# Substitutions in a minibinder against a bacterial four helix bundle protein

The target is a four helix bundle protein from bacteria.

Target sequence: MNVKTFKDLIVWQKAHKLTLEIYKATKIFPKEEKFGIVSQIRRSSSAIPTNIVEGFKRRTTRDYLHFINIADASLEETKYLLLLAHDLGYLKDKEYKELLCDYEEISRMIGVLEKSLKHRL

Starting binder sequence: MSEEEVKEIIEEIEKNPEKARELLKDFAKEVKEKAKKKKDKEALELTKKLQKAIDDAKDDEEKLDKILFNIEVLWELLK

Every structure here is a computer model, and every effect on binding is predicted from those models rather than measured.

## 1. Candidate K49D

Problem: What's the predicted binding outcome of K49D?

Solution: No meaningful shift, so the starting design remains the running best. Lys49, on the binder's third helix, only grazes the target's Met1, and aspartate makes no lasting contact. Reversing the charge probably matters little because so little rests on this side chain.

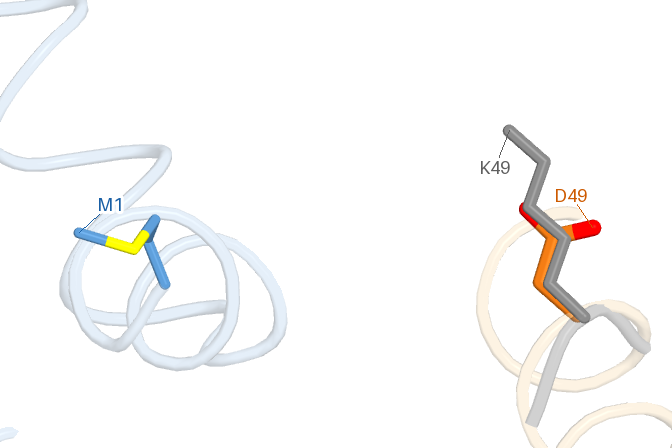
K49D beside target Met1, with the old side chain in gray, the new one in orange and the target residue in blue. Each close-up shows one of several predicted models, with close polar atoms joined by dashes; only those that persist from model to model count as bonds in the text.

## 2. Candidate N70K

Problem: Imagine a binder that differs from the running best only by N70K. How would its affinity compare?

Solution: Far lower predicted affinity, and the substitution is dropped. Asn70, on the binder's fourth helix, hydrogen bonds to the backbone of target Asp8 and Ile10 and rests against Ile10. With lysine, no reliable bound arrangement emerges. A short amide can both donate and accept hydrogen bonds, a role that the longer, donor-only lysine probably cannot fill.

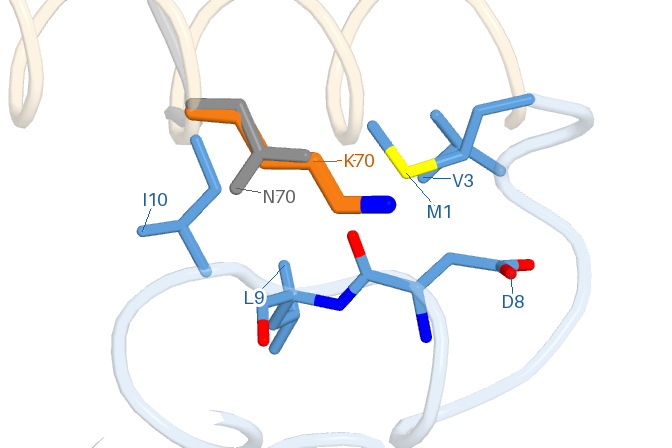
N70K laid onto the earlier design's pose, near target Asp8, Leu9 and Ile10.

## 3. Candidate E72Y

Problem: How would E72Y change the binder's engagement with the target?

Solution: It greatly weakens predicted engagement and is set aside. Glu72, on the binder's fourth helix, hydrogen bonds to target Ser116. The tyrosine version cannot be placed on the target with confidence, so we can only infer that its bulky ring fits poorly.

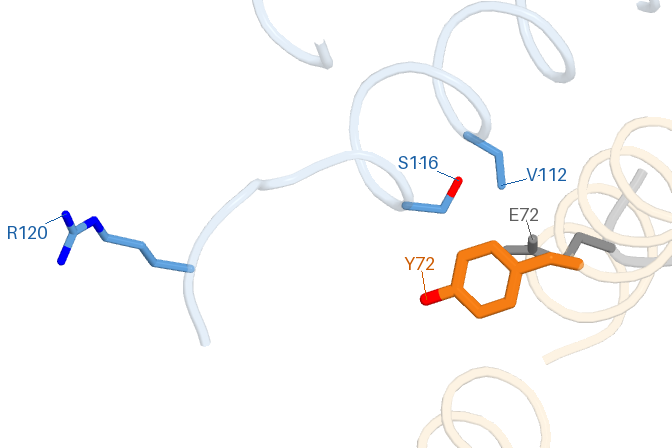
E72Y with target Val112, Ser116 and Arg120.

## 4. Candidate K7E

Problem: What's the computed binding outcome of K7E?

Solution: An improvement, making this the running best. Position 7, on the binder's first helix, just brushes target His119 with either side chain. Elsewhere, binder Glu3 gains a salt bridge to target Lys115, and binder Ile10 and Asp65 settle against target Arg120, which loses its salt bridge to binder Glu14. A negative charge plausibly suits this positively charged stretch of the target.

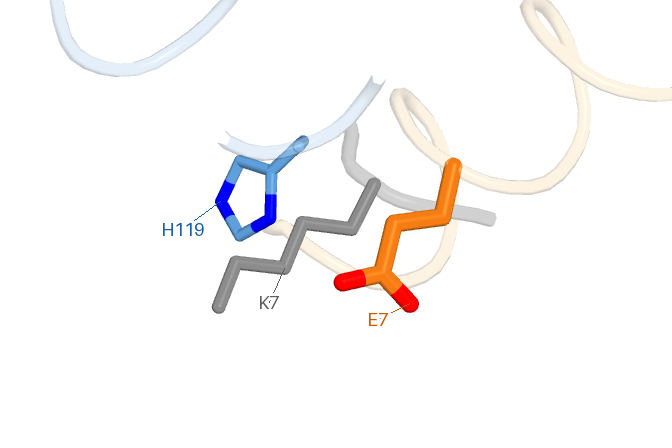
K7E near target His119, with the old binder laid onto the new pose.

## 5. Candidate E72A

Problem: Suppose the running best changes only by E72A. How would its affinity compare?

Solution: Lower predicted affinity, so the running best stands. Binder Glu72 lies against target Val112 and hydrogen bonds to Ser116, whereas alanine cannot form that bond and hardly reaches Val112. Binder Ile10 picks up target Ser116, but binder Phe69 loses target Leu117 and Arg120, which may add to the cost.

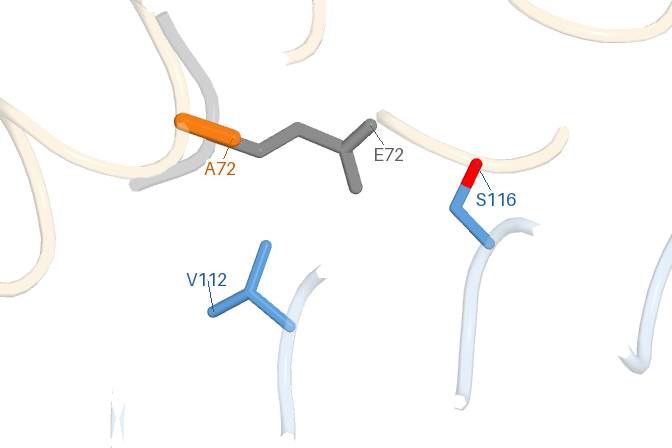
E72A with target Val112 and Ser116.

## 6. Candidate K66W

Problem: How would K66W change engagement with the target?

Solution: Modelled engagement is about unchanged, and the substitution is not kept. Lys66, on the binder's fourth helix, sits against target Asp8, Leu9 and Phe56, with a salt bridge to Asp8. Tryptophan keeps Leu9 and Phe56 but trades Asp8 for Val3 and Lys4. Binder Glu76 also loses a salt bridge to target Arg108. The added packing may roughly offset the lost charge pairs.

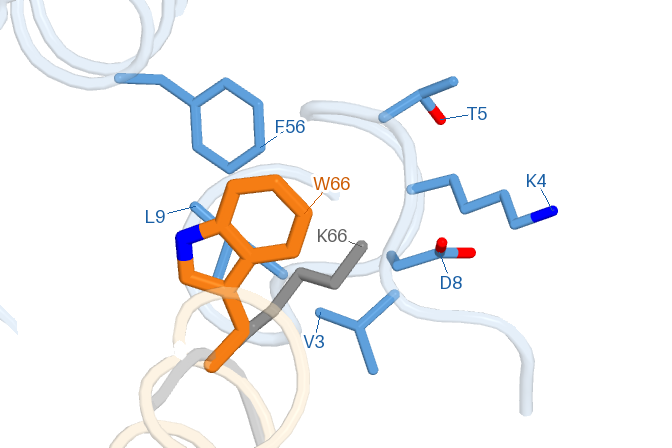
K66W among target Val3, Lys4, Asp8, Leu9 and Phe56.

## 7. Candidate N70K

Problem: What's the predicted binding outcome of N70K now that K7E is in place?

Solution: A large reduction again, so the binder keeps Asn70. Its hydrogen bonds to the backbone of target Asp8 and Ile10 give way to a model with no dependable placement. Such bonds demand precise geometry, which a substitution on another helix apparently cannot make up for.

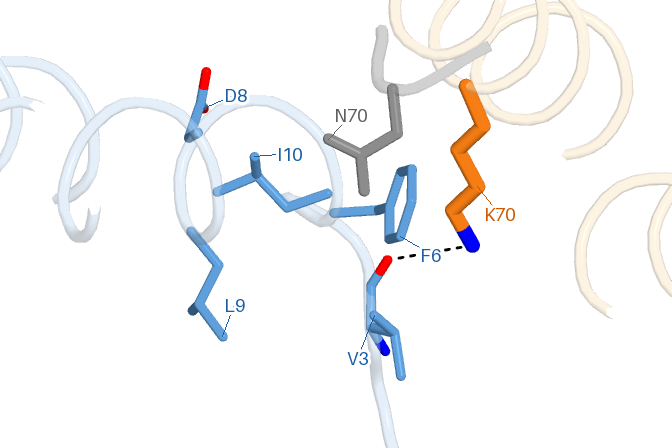
N70K with target Val3, Phe6, Asp8, Leu9 and Ile10.

## 8. Candidate K66W with F69M

Problem: Imagine adding both K66W and F69M to the running best. How would affinity compare?

Solution: Lower expected affinity, and neither is kept. Binder Trp66 again gains target Val3 and gives up Asp8. One helical turn along, binder Phe69 presses on target Leu113, Ser116, Leu117 and Arg120, and methionine retains all but Ser116. Since K66W alone makes little difference, F69M is the likelier cause, perhaps because a flexible chain fills this site less well than a flat ring.

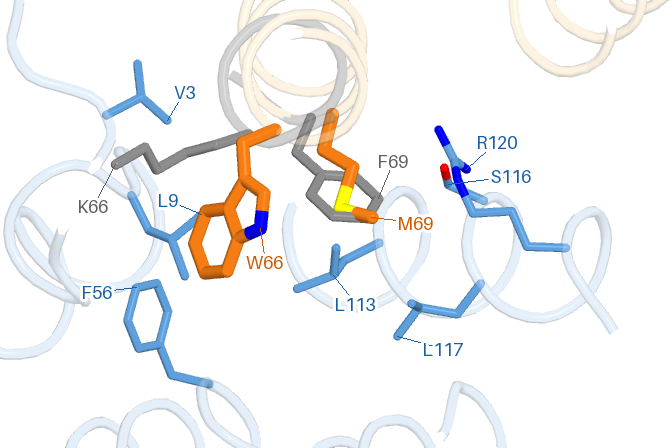
K66W and F69M with target Val3, Leu9, Phe56, Leu113, Ser116, Leu117 and Arg120.

## 9. Candidate F69R

Problem: How would F69R alter the binder's engagement?

Solution: It sharply weakens computed engagement, so Phe69 stays. Phenylalanine covers a patch that includes target Leu113 and Leu117, while the arginine version finds no convincing position. A positive charge is probably unwelcome between those greasy side chains and the target's own Arg120.

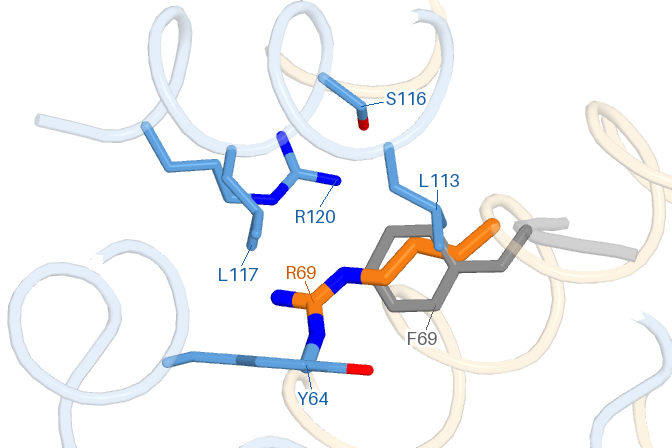
F69R with target Tyr64, Leu113, Ser116, Leu117 and Arg120.

## 10. Candidate E76V

Problem: What's the modelled binding outcome of E76V?

Solution: A large reduction, and the candidate is discarded. Glu76, near the end of the binder's fourth helix, leans on target Arg108 and Val112 and forms a salt bridge with Arg108. Short, uncharged valine keeps only Val112, so losing the arginine is the likely main cost. Elsewhere, binder Glu62 gains target Phe56, while binder Phe69 and Val73 lose target Leu117 and Ile10, respectively.

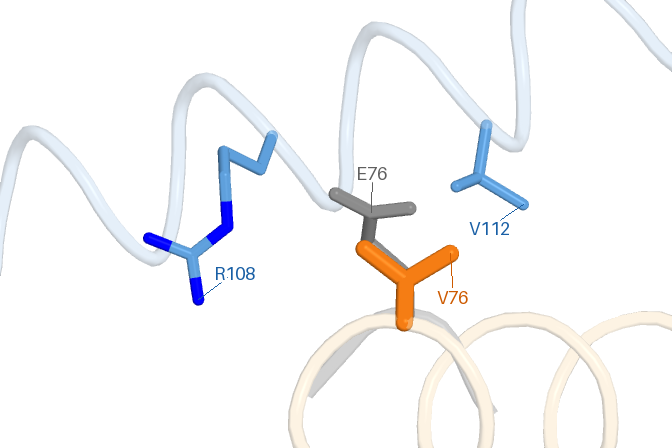
E76V with target Arg108 and Val112.

## 11. Candidate E72W

Problem: Picture the running best with E72W as its only difference. How would affinity compare?

Solution: Much lower predicted affinity, so it goes no further. Glutamate meets target Val112 and Ser116, but tryptophan leaves the binder's placement uncertain. Together with the tyrosine result, this suggests that binder position 72 accommodates aromatic rings poorly.

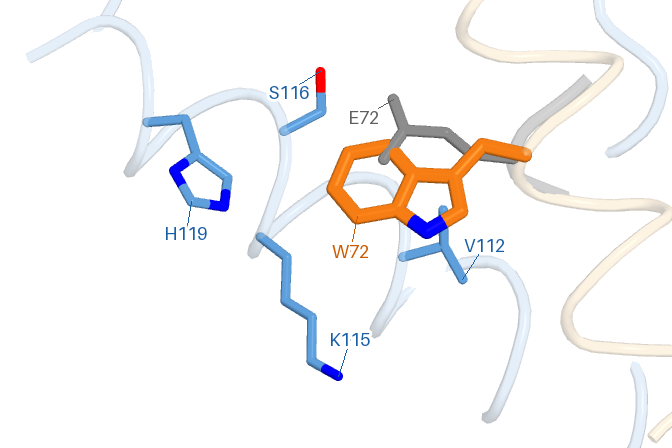
E72W with target Val112, Lys115, Ser116 and His119.

## 12. Candidate E72S

Problem: How would E72S change engagement?

Solution: It weakens predicted engagement and is not adopted. Serine is polar but seems too short to inherit glutamate's hydrogen bond to target Ser116, and it only skims Val112. Much as with alanine, binder Ile10 gains target Ser116, while binder Phe69 loses target Ser116, Leu117 and Arg120, this time picking up Val11.

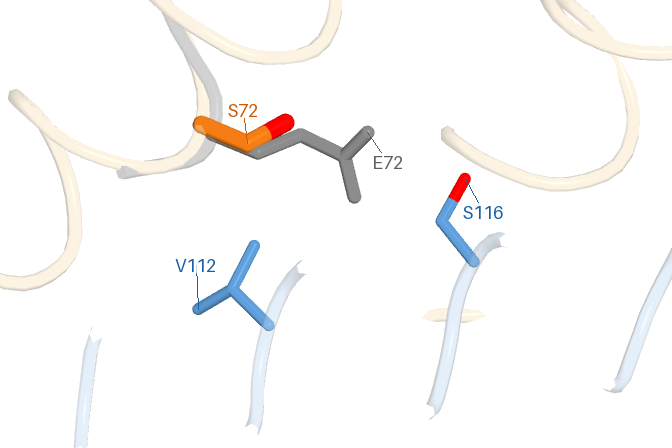
E72S with target Val112 and Ser116.

## 13. Candidate K66I

Problem: What's the predicted binding outcome of K66I?

Solution: An improvement, and K66I joins K7E in the running best. Isoleucine forfeits the salt bridge to target Asp8 but still touches Asp8, Leu9 and Phe56, and adds Val3. A compact hydrophobic side chain seems to suit this largely nonpolar patch better than lysine or bulky tryptophan. Binder Lys63 also reaches target Val3, and binder Glu14 takes over from Ile10 and Asp65 in packing against target Arg120.

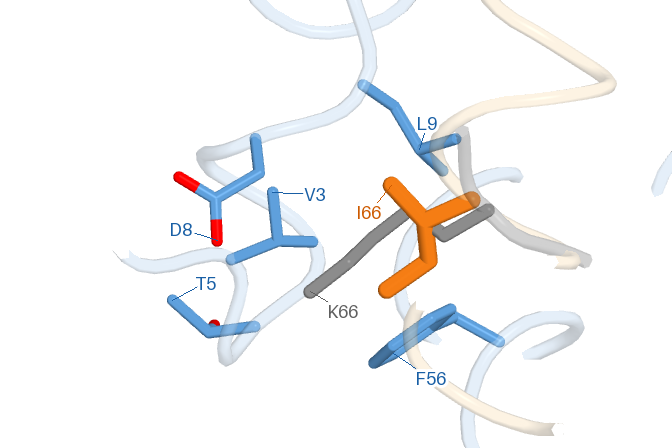
K66I among target Val3, Thr5, Asp8, Leu9 and Phe56.

## 14. Candidate D65G

Problem: Imagine a version that differs from the running best only by D65G. How would its affinity compare?

Solution: Far lower computed affinity, so Asp65 stays. This residue on the binder's fourth helix forms a salt bridge with target Arg120, while glycine has no persistent contact. Glycine also tends to destabilize helices, which could compound the loss.

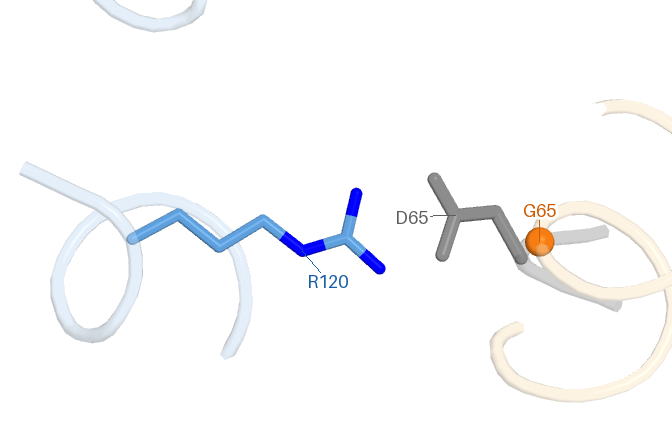
D65G beside target Arg120.

## 15. Candidate E72Q

Problem: How would E72Q affect engagement with the target?

Solution: It leaves predicted engagement about the same, and the running best holds. Glutamine only lightly touches target Val112 and Ser116, without glutamate's hydrogen bond, while binder Glu11 gains contact with target His119. In this design, neither the charge nor the hydrogen bond at position 72 looks essential.

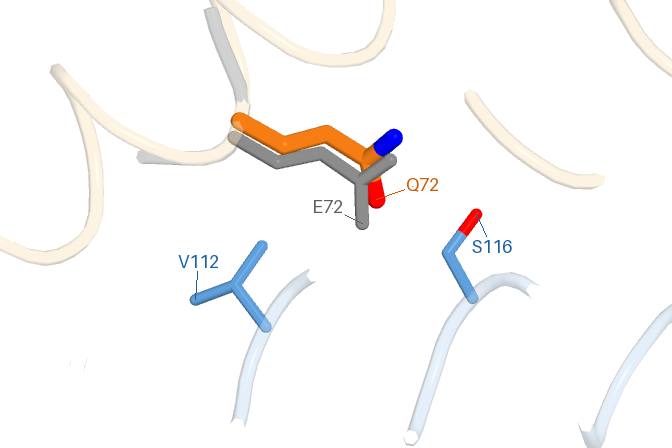
E72Q with target Val112 and Ser116.

## 16. Candidate D65Y with E72I

Problem: What's the expected binding outcome of D65Y together with E72I?

Solution: No meaningful shift, and neither is carried forward. Binder Tyr65 exchanges the salt bridge to target Arg120 for contact with Phe56. Binder Ile72 loses the bond to target Ser116 but lies against Val112 and Leu113. The binder also shifts on the target. New hydrophobic contacts may balance the lost polar ones, though the two substitutions' effects cannot be separated.

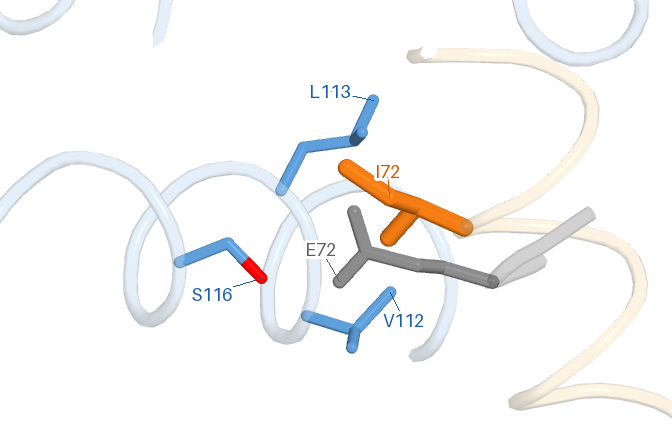
E72I with target Val112, Leu113 and Ser116.

## 17. Candidate V73I with L77M

Problem: Suppose the running best takes on V73I and L77M. How would its affinity compare?

Solution: Comparable predicted affinity, so both are left behind. On the binder's fourth helix, Ile73 keeps valine's contact with target Met109 and adds Val11 and Val112. Binder Met77 keeps target Glu105 and Met109 and adds Arg108. Binder Glu11 gains a hydrogen bond to target His119, while binder Glu72 loses target Val112. The extra contacts bring no clear benefit, perhaps because the original pair already packs adequately.

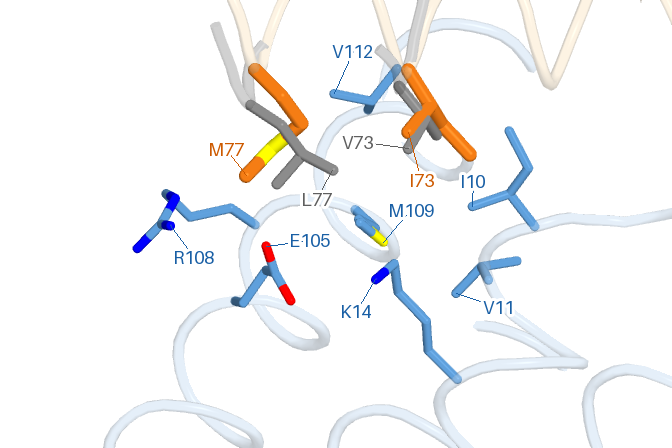
V73I and L77M with target Val11, Glu105, Arg108, Met109 and Val112.

## 18. Candidate K48E with E72A

Problem: How would K48E and E72A together change engagement?

Solution: They strengthen predicted engagement, and both enter the running best. Position 48, on the binder's third helix, has no stable target contact before or after. Binder Ala72 loses the bond to target Ser116 and scarcely meets Val112. However, binder Glu14 now touches and hydrogen bonds to target Ser116, and binder Glu11 reaches target His119.

The first helix may be taking over Glu72's job. Yet E72A alone is unfavorable in candidate 5, before K66I, and K48E is never tried alone, so neither substitution can claim the credit.

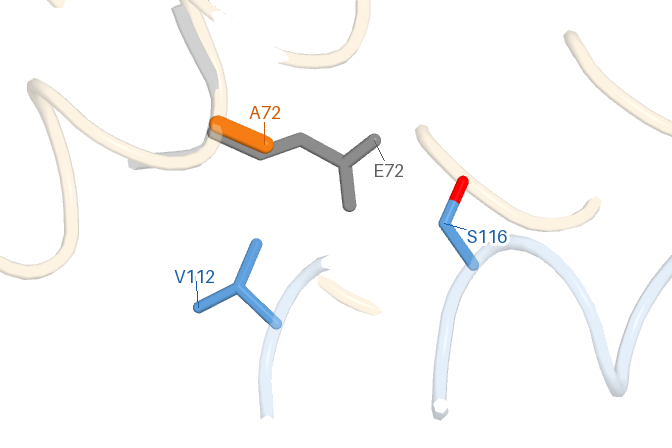
E72A beside target Val112 and Ser116.

## 19. Candidate E14H

Problem: What's the predicted binding outcome of E14H?

Solution: A large reduction, so Glu14 is retained. From the binder's first helix, it contacts target Ser116, His119 and Arg120, with a hydrogen bond to the serine and a salt bridge to the arginine. Histidine, mostly uncharged at neutral pH, sustains none of these contacts, which likely explains the drop.

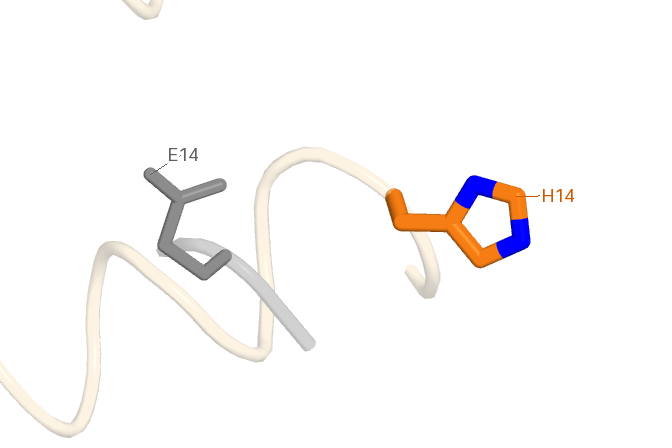
E14H, with the old binder laid onto the new pose.

## The overall best design

Candidate 18 is the overall best, carrying K7E, K48E, K66I and E72A. Its predicted binding is far better than the starting design's, and its interface is modelled with confidence.

Final sequence: MSEEEVEEIIEEIEKNPEKARELLKDFAKEVKEKAKKKKDKEALELTEKLQKAIDDAKDDEEKLDIILFNIAVLWELLK

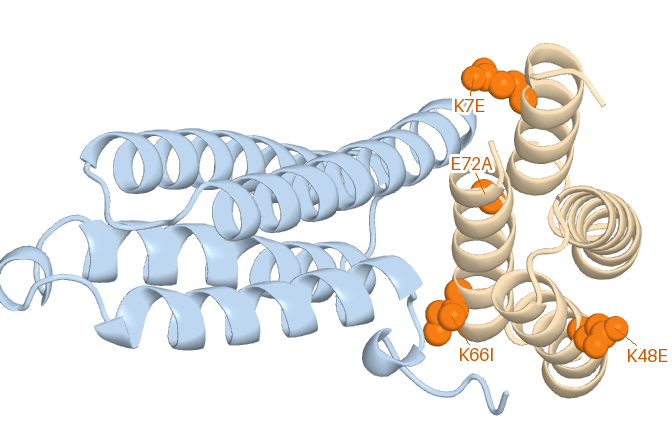
The whole final complex, with the target in pale blue, the binder in pale orange and the side chains that differ from the start as orange spheres.

## What this target wants from a binder

The predictions favor a hydrophobic face on the binder's fourth helix, built around one precise polar residue. Position 66 does best with isoleucine against target Val3, Leu9 and Phe56, and position 69 with phenylalanine against target Leu113 and Leu117. Binder Asn70 supplies the hydrogen bonds to the target's backbone. Positions 73 and 77 cover target Met109 and tolerate a conservative pair of hydrophobic replacements.

Around that face, the models favor acidic side chains opposite the target's basic ones. Binder Glu14 and Asp65 pair with target Arg120, binder Glu76 with target Arg108, and binder Glu7, in the final model, with target Lys115. Position 72 depends on context: alanine appears in the best design, alongside Glu48 and Ile66, where binder Glu14 bonds to target Ser116.

The predictions argue against lysine at binder position 70, arginine and probably methionine at 69, aromatic rings at 72, glycine at 65, valine at 76 and histidine at 14.